Engineer: The target is the clostridial NTP pyrophosphohydrolase MazG putative catalytic core domain-containing protein.

Target sequence: MDKKSQEFKNLIYDLANGSLDLAHFPVAESKYVENEYEEGKLCSNLYSEMRDAYDRICTRLGKSDQEDRDVEIIINNLLDIGKYLSMKMYDYGYLFSTNKI

Starting nanobody, with both chains numbered sequentially: QVQLVETGGGLVQAGGSLRLSCVASGGTSRINAMGWFRQAPGKERDFVAGIIWSSGLTYYQDSVKGRFTISRDNAKNTVYLQMNSLKPEDTAVYYCKAGLKDRFVPVILEEVWGRGTLVTVSS

Folding the sequences together gives this model.
């Protein structure tokens, strides 16, 4: 697979985010890319704190359904920014490691 | 709670075709991946084909590449397995599986299996 392709970057991103079910998809790259949402890892801990904080905010705001549109926007936009920057960092890593310029 | 129902199994002659369907219901927004496994008598359940819901990327066991095609219909929460050029060794109970993600991040937190549908390929 072309390591510059969007398909390859999506695969690496999905592996790192624990999105691939390795029992369903025996993917060779899983030998090199760790699931960063495994119990005890930083991303897992930060996500749990985010979920707890969101619940507390909704409670303080009196949200009986435990949802708030503005908090949803904050969370989802930050996740989208992180994904975008992750893909850009991959491209920069590839560019500088090959030194073809 | 996500539930999966497979249909389309049956008896077919070698060289023939079948199309399996798996309809997902209940909490389907949590689905991040779906796929097919099969279990022949006395054997372990083996991966056949899978699809990542968000990207549409597909994966196949080597023995079915070029013969089987997995596809999806997002509006119906359905995944299909088109099986062509069937061989007697394809005889198995075929199971649908779904990987369920978290609300915000696409981490798979749990997996759900269907009940299975029998495919018999006669020589």
């Amino acid at each position: 697979m072309d390591k510059k392709s969007q398909e390859f970057k999506n695969l690496i991103y999905d592996l790192a985010n624990g999105s691939l079910d390795l029992a369903h998809f025996p993917v060779a790259e899983s030998k090199y890319v760790e699931n960063e949402y495994e119990e005890g890892k930083l991303c897992s801990n930060l996500y749990s704190e985010m979920r707890d904080a969101y619940d507390r905010i909704c409670t303080r705001l009196g949200k009986s359904d435990q949802e708030d549109r503005d908090v949803e926007i904050i969370i989802n936009n930050l996740l989208d920014i992180g994904k975008y920057l992750s893909m850009k960092m991959y491209d920069y890593g590839y560019l500088f490691s090959t030194n073809k310029i | 709670q996500v539930q999966l129902v497979e249909t389309g199994g049956g008896l077919v002659q070698a060289g023939g075709s079948l199309r399996l369907s798996c309809v997902a219901s209940g909490g389907t927004s949590r689905i991040n991946a779906m796929g097919w496994f099969r279990q022949a008598p006395g054997k372990e359940r083996d991966f056949v084909a899978g699809i990542i819901w968000s990207s549409g990327l597909t994966y196949y066991q080597d023995s079915v590449k070029g013969r089987f095609t997995i596809s999806r219909d997002n509006a119906k929460n359905t995944v299909y397995l088109q099986m062509n050029s069937l061989k007697p060794e394809d005889t198995a109970v075929y199971y649908c599986k779904a990987g369920l993600k978290d609300r915000f991040v696409p981490v798979i937190l749990e997996e759900v299996w269907g009940r299975g549908t029998l495919v018999t390929v006669s020589s």

Analyst: Every structure and binding outcome here is a computed prediction, not a measurement.

Engineer: The first round is G99W in the binder's CDR3, where glycine has no steady contact with the target. Does it enhance binding?

Analyst: Yes, it enhances predicted binding and becomes the incumbent, the design that later substitutions build on. The tryptophan lies against target D21, H24 and F25 and hydrogen-bonds to D21. Binder Y59 gains a hydrogen bond to the backbone of target P26, while binder K97 loses its salt bridge to D21. The large ring probably fills space that glycine leaves empty.

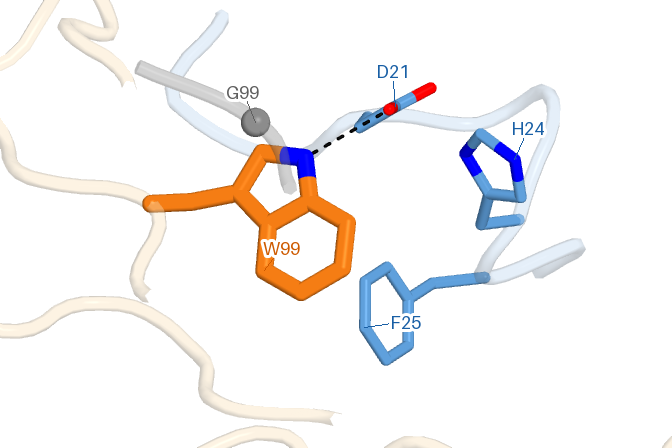
G99W beside target D21, H24 and F25, with the old side chain gray, the new one orange and target residues blue. Here and below, any dashes link polar atoms that lie close in one sampled model; the text follows the consensus of the predictions, so the two can differ.

Engineer: Binder G50 in CDR2 grazes target F25, and V105 in CDR3 rests on target Y37 and Y47. Would dropping G50R/V105T mean missing a better binder?

Analyst: No, drop it; predicted binding declines sharply. No reliable pose emerges, so there are no new contacts to interpret. Arginine may be too bulky, or threonine too polar for an aromatic patch, but their effects cannot be separated.

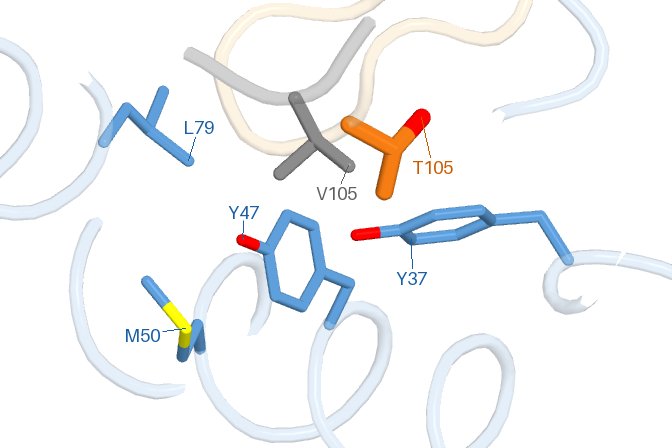
V105T with target Y37, Y47, M50 and L79.

Engineer: In CDR2, S54 hydrogen-bonds to target D14 and lies against target N10, bonding to it through the backbone. How would S54T change engagement?

Analyst: It leaves modelled engagement about the same, so serine stays. Threonine keeps the D14 bond and the N10 packing, though not the backbone bond. The shared hydroxyl may be what counts.

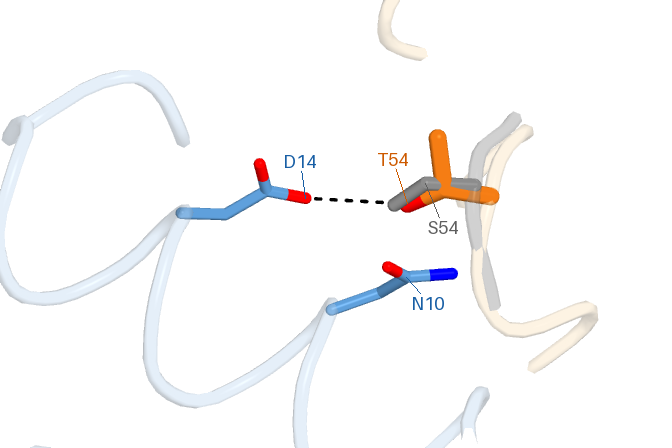
S54T with target N10 and D14.

Engineer: Its neighbor S55 only brushes target E7. Does S55T bring stronger binding than the incumbent's?

Analyst: No, predicted binding roughly matches, and the incumbent stands. Threonine settles against target E7 and L11, but binder L57 loses its own contact with L11. The gain and loss plausibly cancel.

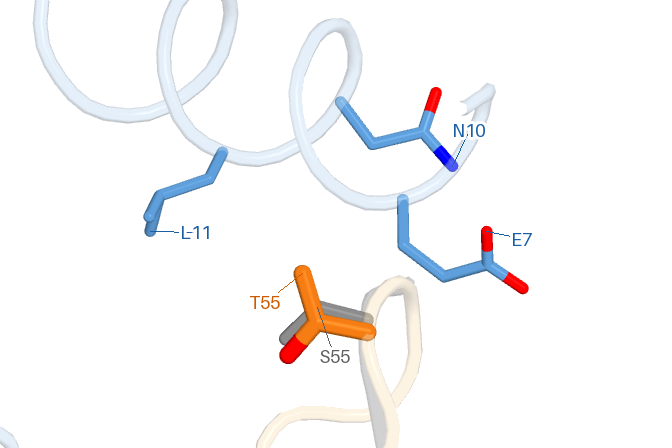
S55T with target E7, N10 and L11.

Engineer: I52 in CDR2 sits against target L20 and F25. What does I52V do to affinity?

Analyst: It reduces predicted affinity, so isoleucine stays. Valine reaches the same residues, but being a carbon smaller, it may fit this hydrophobic patch less snugly.

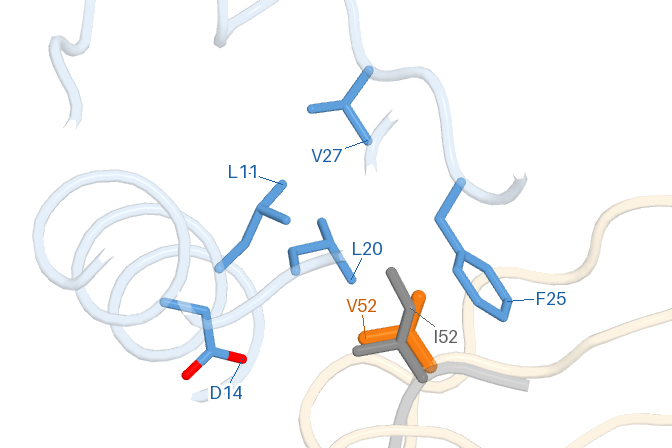
I52V with target L11, D14, L20, F25 and V27.

Engineer: N32 in CDR1 hydrogen-bonds to the backbone and side chain of target S19. R103 in CDR3 lies along target E67 and forms salt bridges with it and E72. Does N32D/R103W enhance binding?

Analyst: No, it reduces predicted binding, and neither is kept. Aspartate loses the S19 bonds and puts a negative charge near target D14. Tryptophan trades the salt bridges for packing against target Y54, E72 and I75, while binder F104 loses touch with E72. Repulsion, lost charge pairing or both could be responsible.

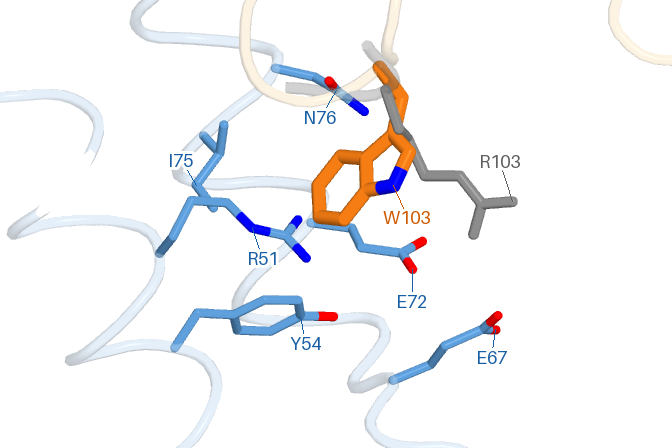
R103W with target R51, Y54, E67, E72, I75 and N76.

Engineer: Back to binder S55 and its faint contact with target E7. I'm tempted to drop S55A. Would I miss a better binder?

Analyst: Yes, keep it; it is predicted to bind better and becomes the incumbent. Alanine only skims target E7 and L11, but CDR3 contacts shift. Binder P106 gains a backbone hydrogen bond to target S19 and packing against target Y37. Binder I108 exchanges target Y47 for S19, and binder L109 leaves target S19 and L20. The local contacts do not explain the improvement.

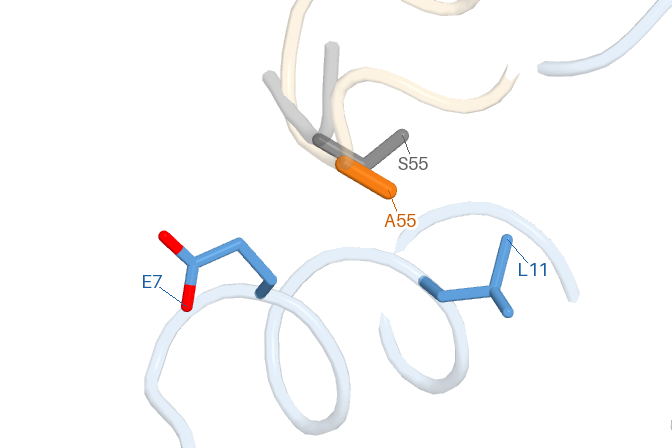
S55A with target E7 and L11.

Engineer: Binder G50 still just reaches target F25. How would G50Q alone change engagement?

Analyst: It greatly weakens modelled engagement, so glycine stays. The complex has no dependable pose. Since glutamine is uncharged, the likely problem is a lack of room for its side chain.

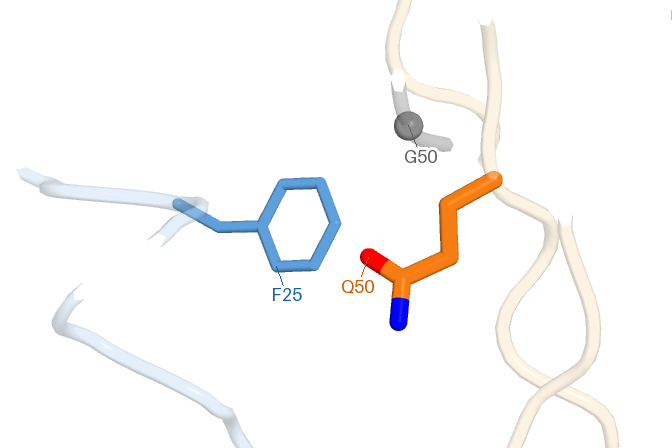
G50Q with target F25.

Engineer: In CDR3, R103 forms salt bridges with target E67 and E72, while L109 hardly meets target Y47. Does R103H/L109F bring stronger binding than the incumbent's?

Analyst: No, predicted binding weakens, and the pair is set aside. Histidine merely grazes target N76, and phenylalanine rests against target D21. Shorter and mostly neutral, histidine loses the salt bridges. That is a plausible cause, though L109F may contribute.

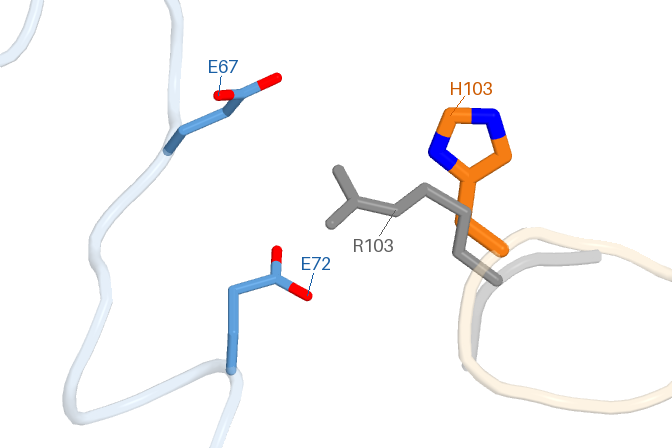
R103H with target E67 and E72.

Engineer: Binder N32 retains its hydrogen bonds to the backbone and side chain of target S19. What does N32S do to affinity?

Analyst: It raises predicted affinity and joins the incumbent. Serine keeps only the bond to the S19 backbone, and binder K101 now also touches S19. A smaller neutral side chain may let this target loop settle closer while preserving a useful bond.

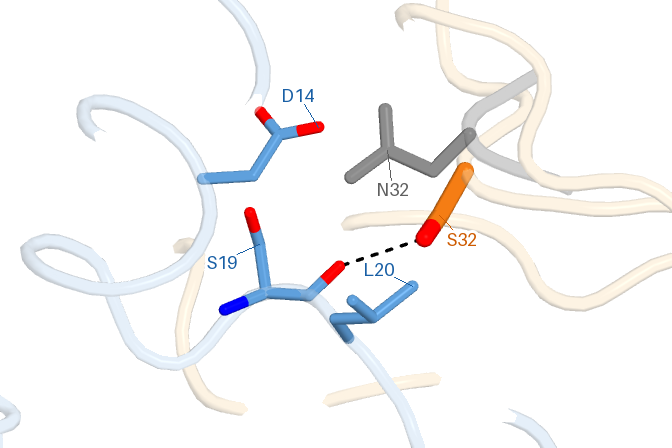
N32S with target D14, S19 and L20.

Engineer: Returning to binder I52, against target L20 and F25, does I52M enhance binding?

Analyst: No, it reduces computed binding, so isoleucine stays. Methionine touches the same residues, but binder S54 loses its backbone hydrogen bond to target N10. With both a shorter and a longer, more flexible side chain faring worse, the patch seems to prefer isoleucine's shape.

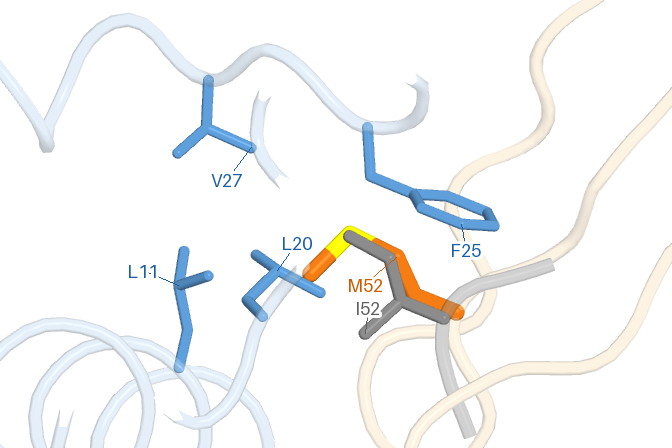
I52M with target L11, L20, F25 and V27.

Engineer: Binder W99 covers target D21, H24 and F25 and hydrogen-bonds to D21. I108, also in CDR3, currently has no stable contact. Would dropping W99M/I108R mean missing a better binder?

Analyst: No, drop it; predicted binding falls steeply. Methionine scarcely reaches D21, and arginine finds no lasting partner. Losing the ring's packing and hydrogen bond is the likeliest explanation, although this round does not isolate it from the added charge.

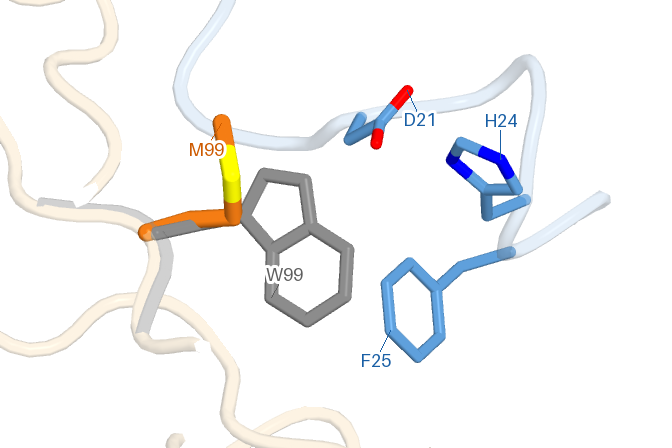
W99M with target D21, H24 and F25.

Engineer: In the incumbent's CDR3, V105 leans on target Y47. How would V105A change engagement?

Analyst: It leaves predicted engagement essentially unchanged, and valine is retained. Alanine still meets Y47, suggesting that valine's extra bulk adds little here.

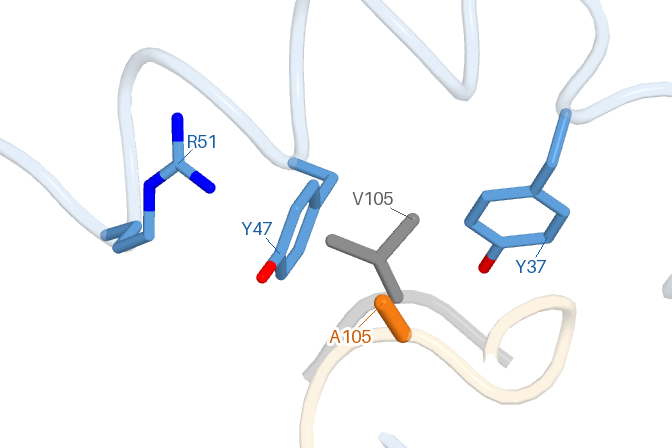
V105A with target Y37, Y47 and R51.

Engineer: G50D puts an acid where the binder's glycine lightly touches target F25. Does it bring stronger binding than the incumbent's?

Analyst: No, modelled binding weakens greatly, and glycine stays. Aspartate does press against F25, but binder framework residue F47 loses target H24, and binder W99 loses its hydrogen bond and packing with target D21. A side chain here probably disturbs the surrounding interface, which would also fit the arginine and glutamine results.

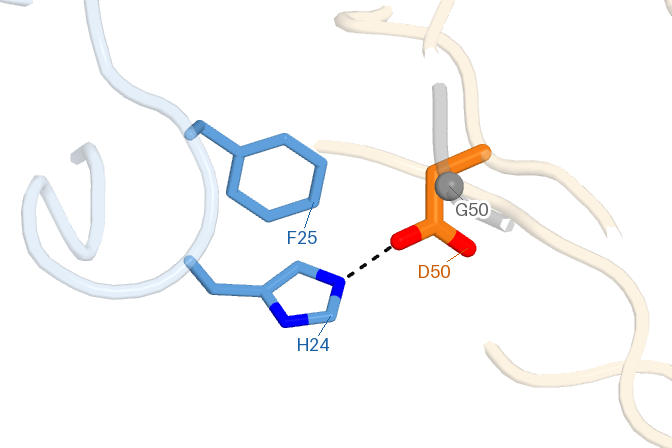
G50D with target H24 and F25.

Engineer: Binder W99 has its hydrogen bond to target D21 and its ring against D21, H24 and F25. What does W99F do to affinity?

Analyst: It reduces expected affinity, so tryptophan remains. Phenylalanine still contacts D21 and F25, but misses H24 and has no ring NH to donate to D21. Being aromatic is apparently not enough; tryptophan's reach, its hydrogen bond or both seem to matter.

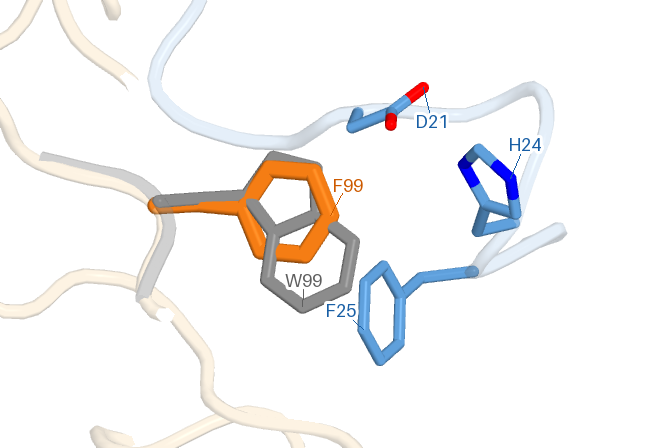
W99F with target D21, H24 and F25.

Engineer: In CDR3, I108 lacks a steady partner, while L109 now lies against target S19, L20 and D21. Does I108L/L109V enhance binding?

Analyst: Yes, it enhances predicted binding, and both are kept. L108 makes a backbone-to-backbone hydrogen bond with target G18 and nestles against S19 and D21, while V109 has no consistent contact. Binder S32 gains packing with S19, and binder D102 gains packing and a hydrogen bond with target Y47. The pair may seat CDR3 better, but neither substitution can be credited alone.

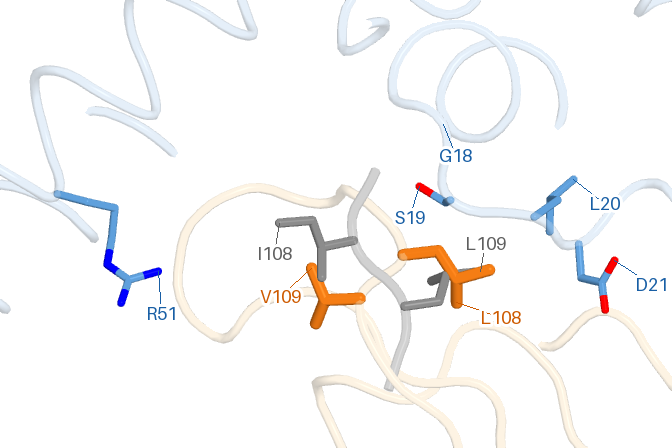
I108L/L109V with target G18, S19, L20, D21 and R51.

Engineer: Which design is best overall?

Analyst: The one carrying N32S/S55A/G99W/I108L/L109V. It is predicted to bind far better than the starting nanobody, with a confidently modelled interface.

Final sequence: QVQLVETGGGLVQAGGSLRLSCVASGGTSRISAMGWFRQAPGKERDFVAGIIWSAGLTYYQDSVKGRFTISRDNAKNTVYLQMNSLKPEDTAVYYCKAWLKDRFVPVLVEEVWGRGTLVTVSS

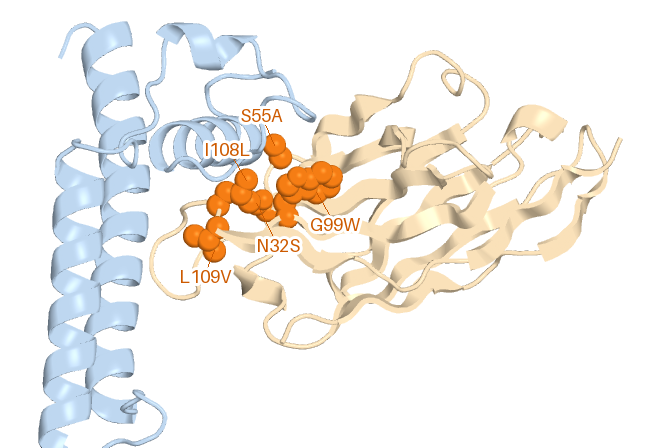
The whole final complex, with the target pale blue, the binder pale orange and side chains that differ from the start as orange spheres.

Engineer: What does this target want from a binder?

Analyst: The predictions favor a close fit around the target loop from G18 to P26. On the binder, that means tryptophan at 99 for target D21, H24 and F25, isoleucine at 52 for target L20 and F25, and a small, neutral hydrogen-bonding residue at 32 for target S19. Leucine at 108, paired with valine at 109, bonds to the loop's backbone. Binder A33, F37, F47 and Y59 also line this loop, though no round tests them.

Along the target helices, the models favor keeping binder R103 near target E67 and E72, with the caveat that it is only replaced in paired substitutions. The untested binder D102 pairs with target R51, and binder F104, also untested, lies against target M50, Y54, E72 and I75. Binder position 55 does best with alanine, while 54 accepts serine or threonine and 105 accepts valine or alanine.

Above all, the predictions favor leaving glycine at binder position 50. They also argue against shrinking W99 or reshaping I52 and, less certainly, against an acid at 32 near target D14.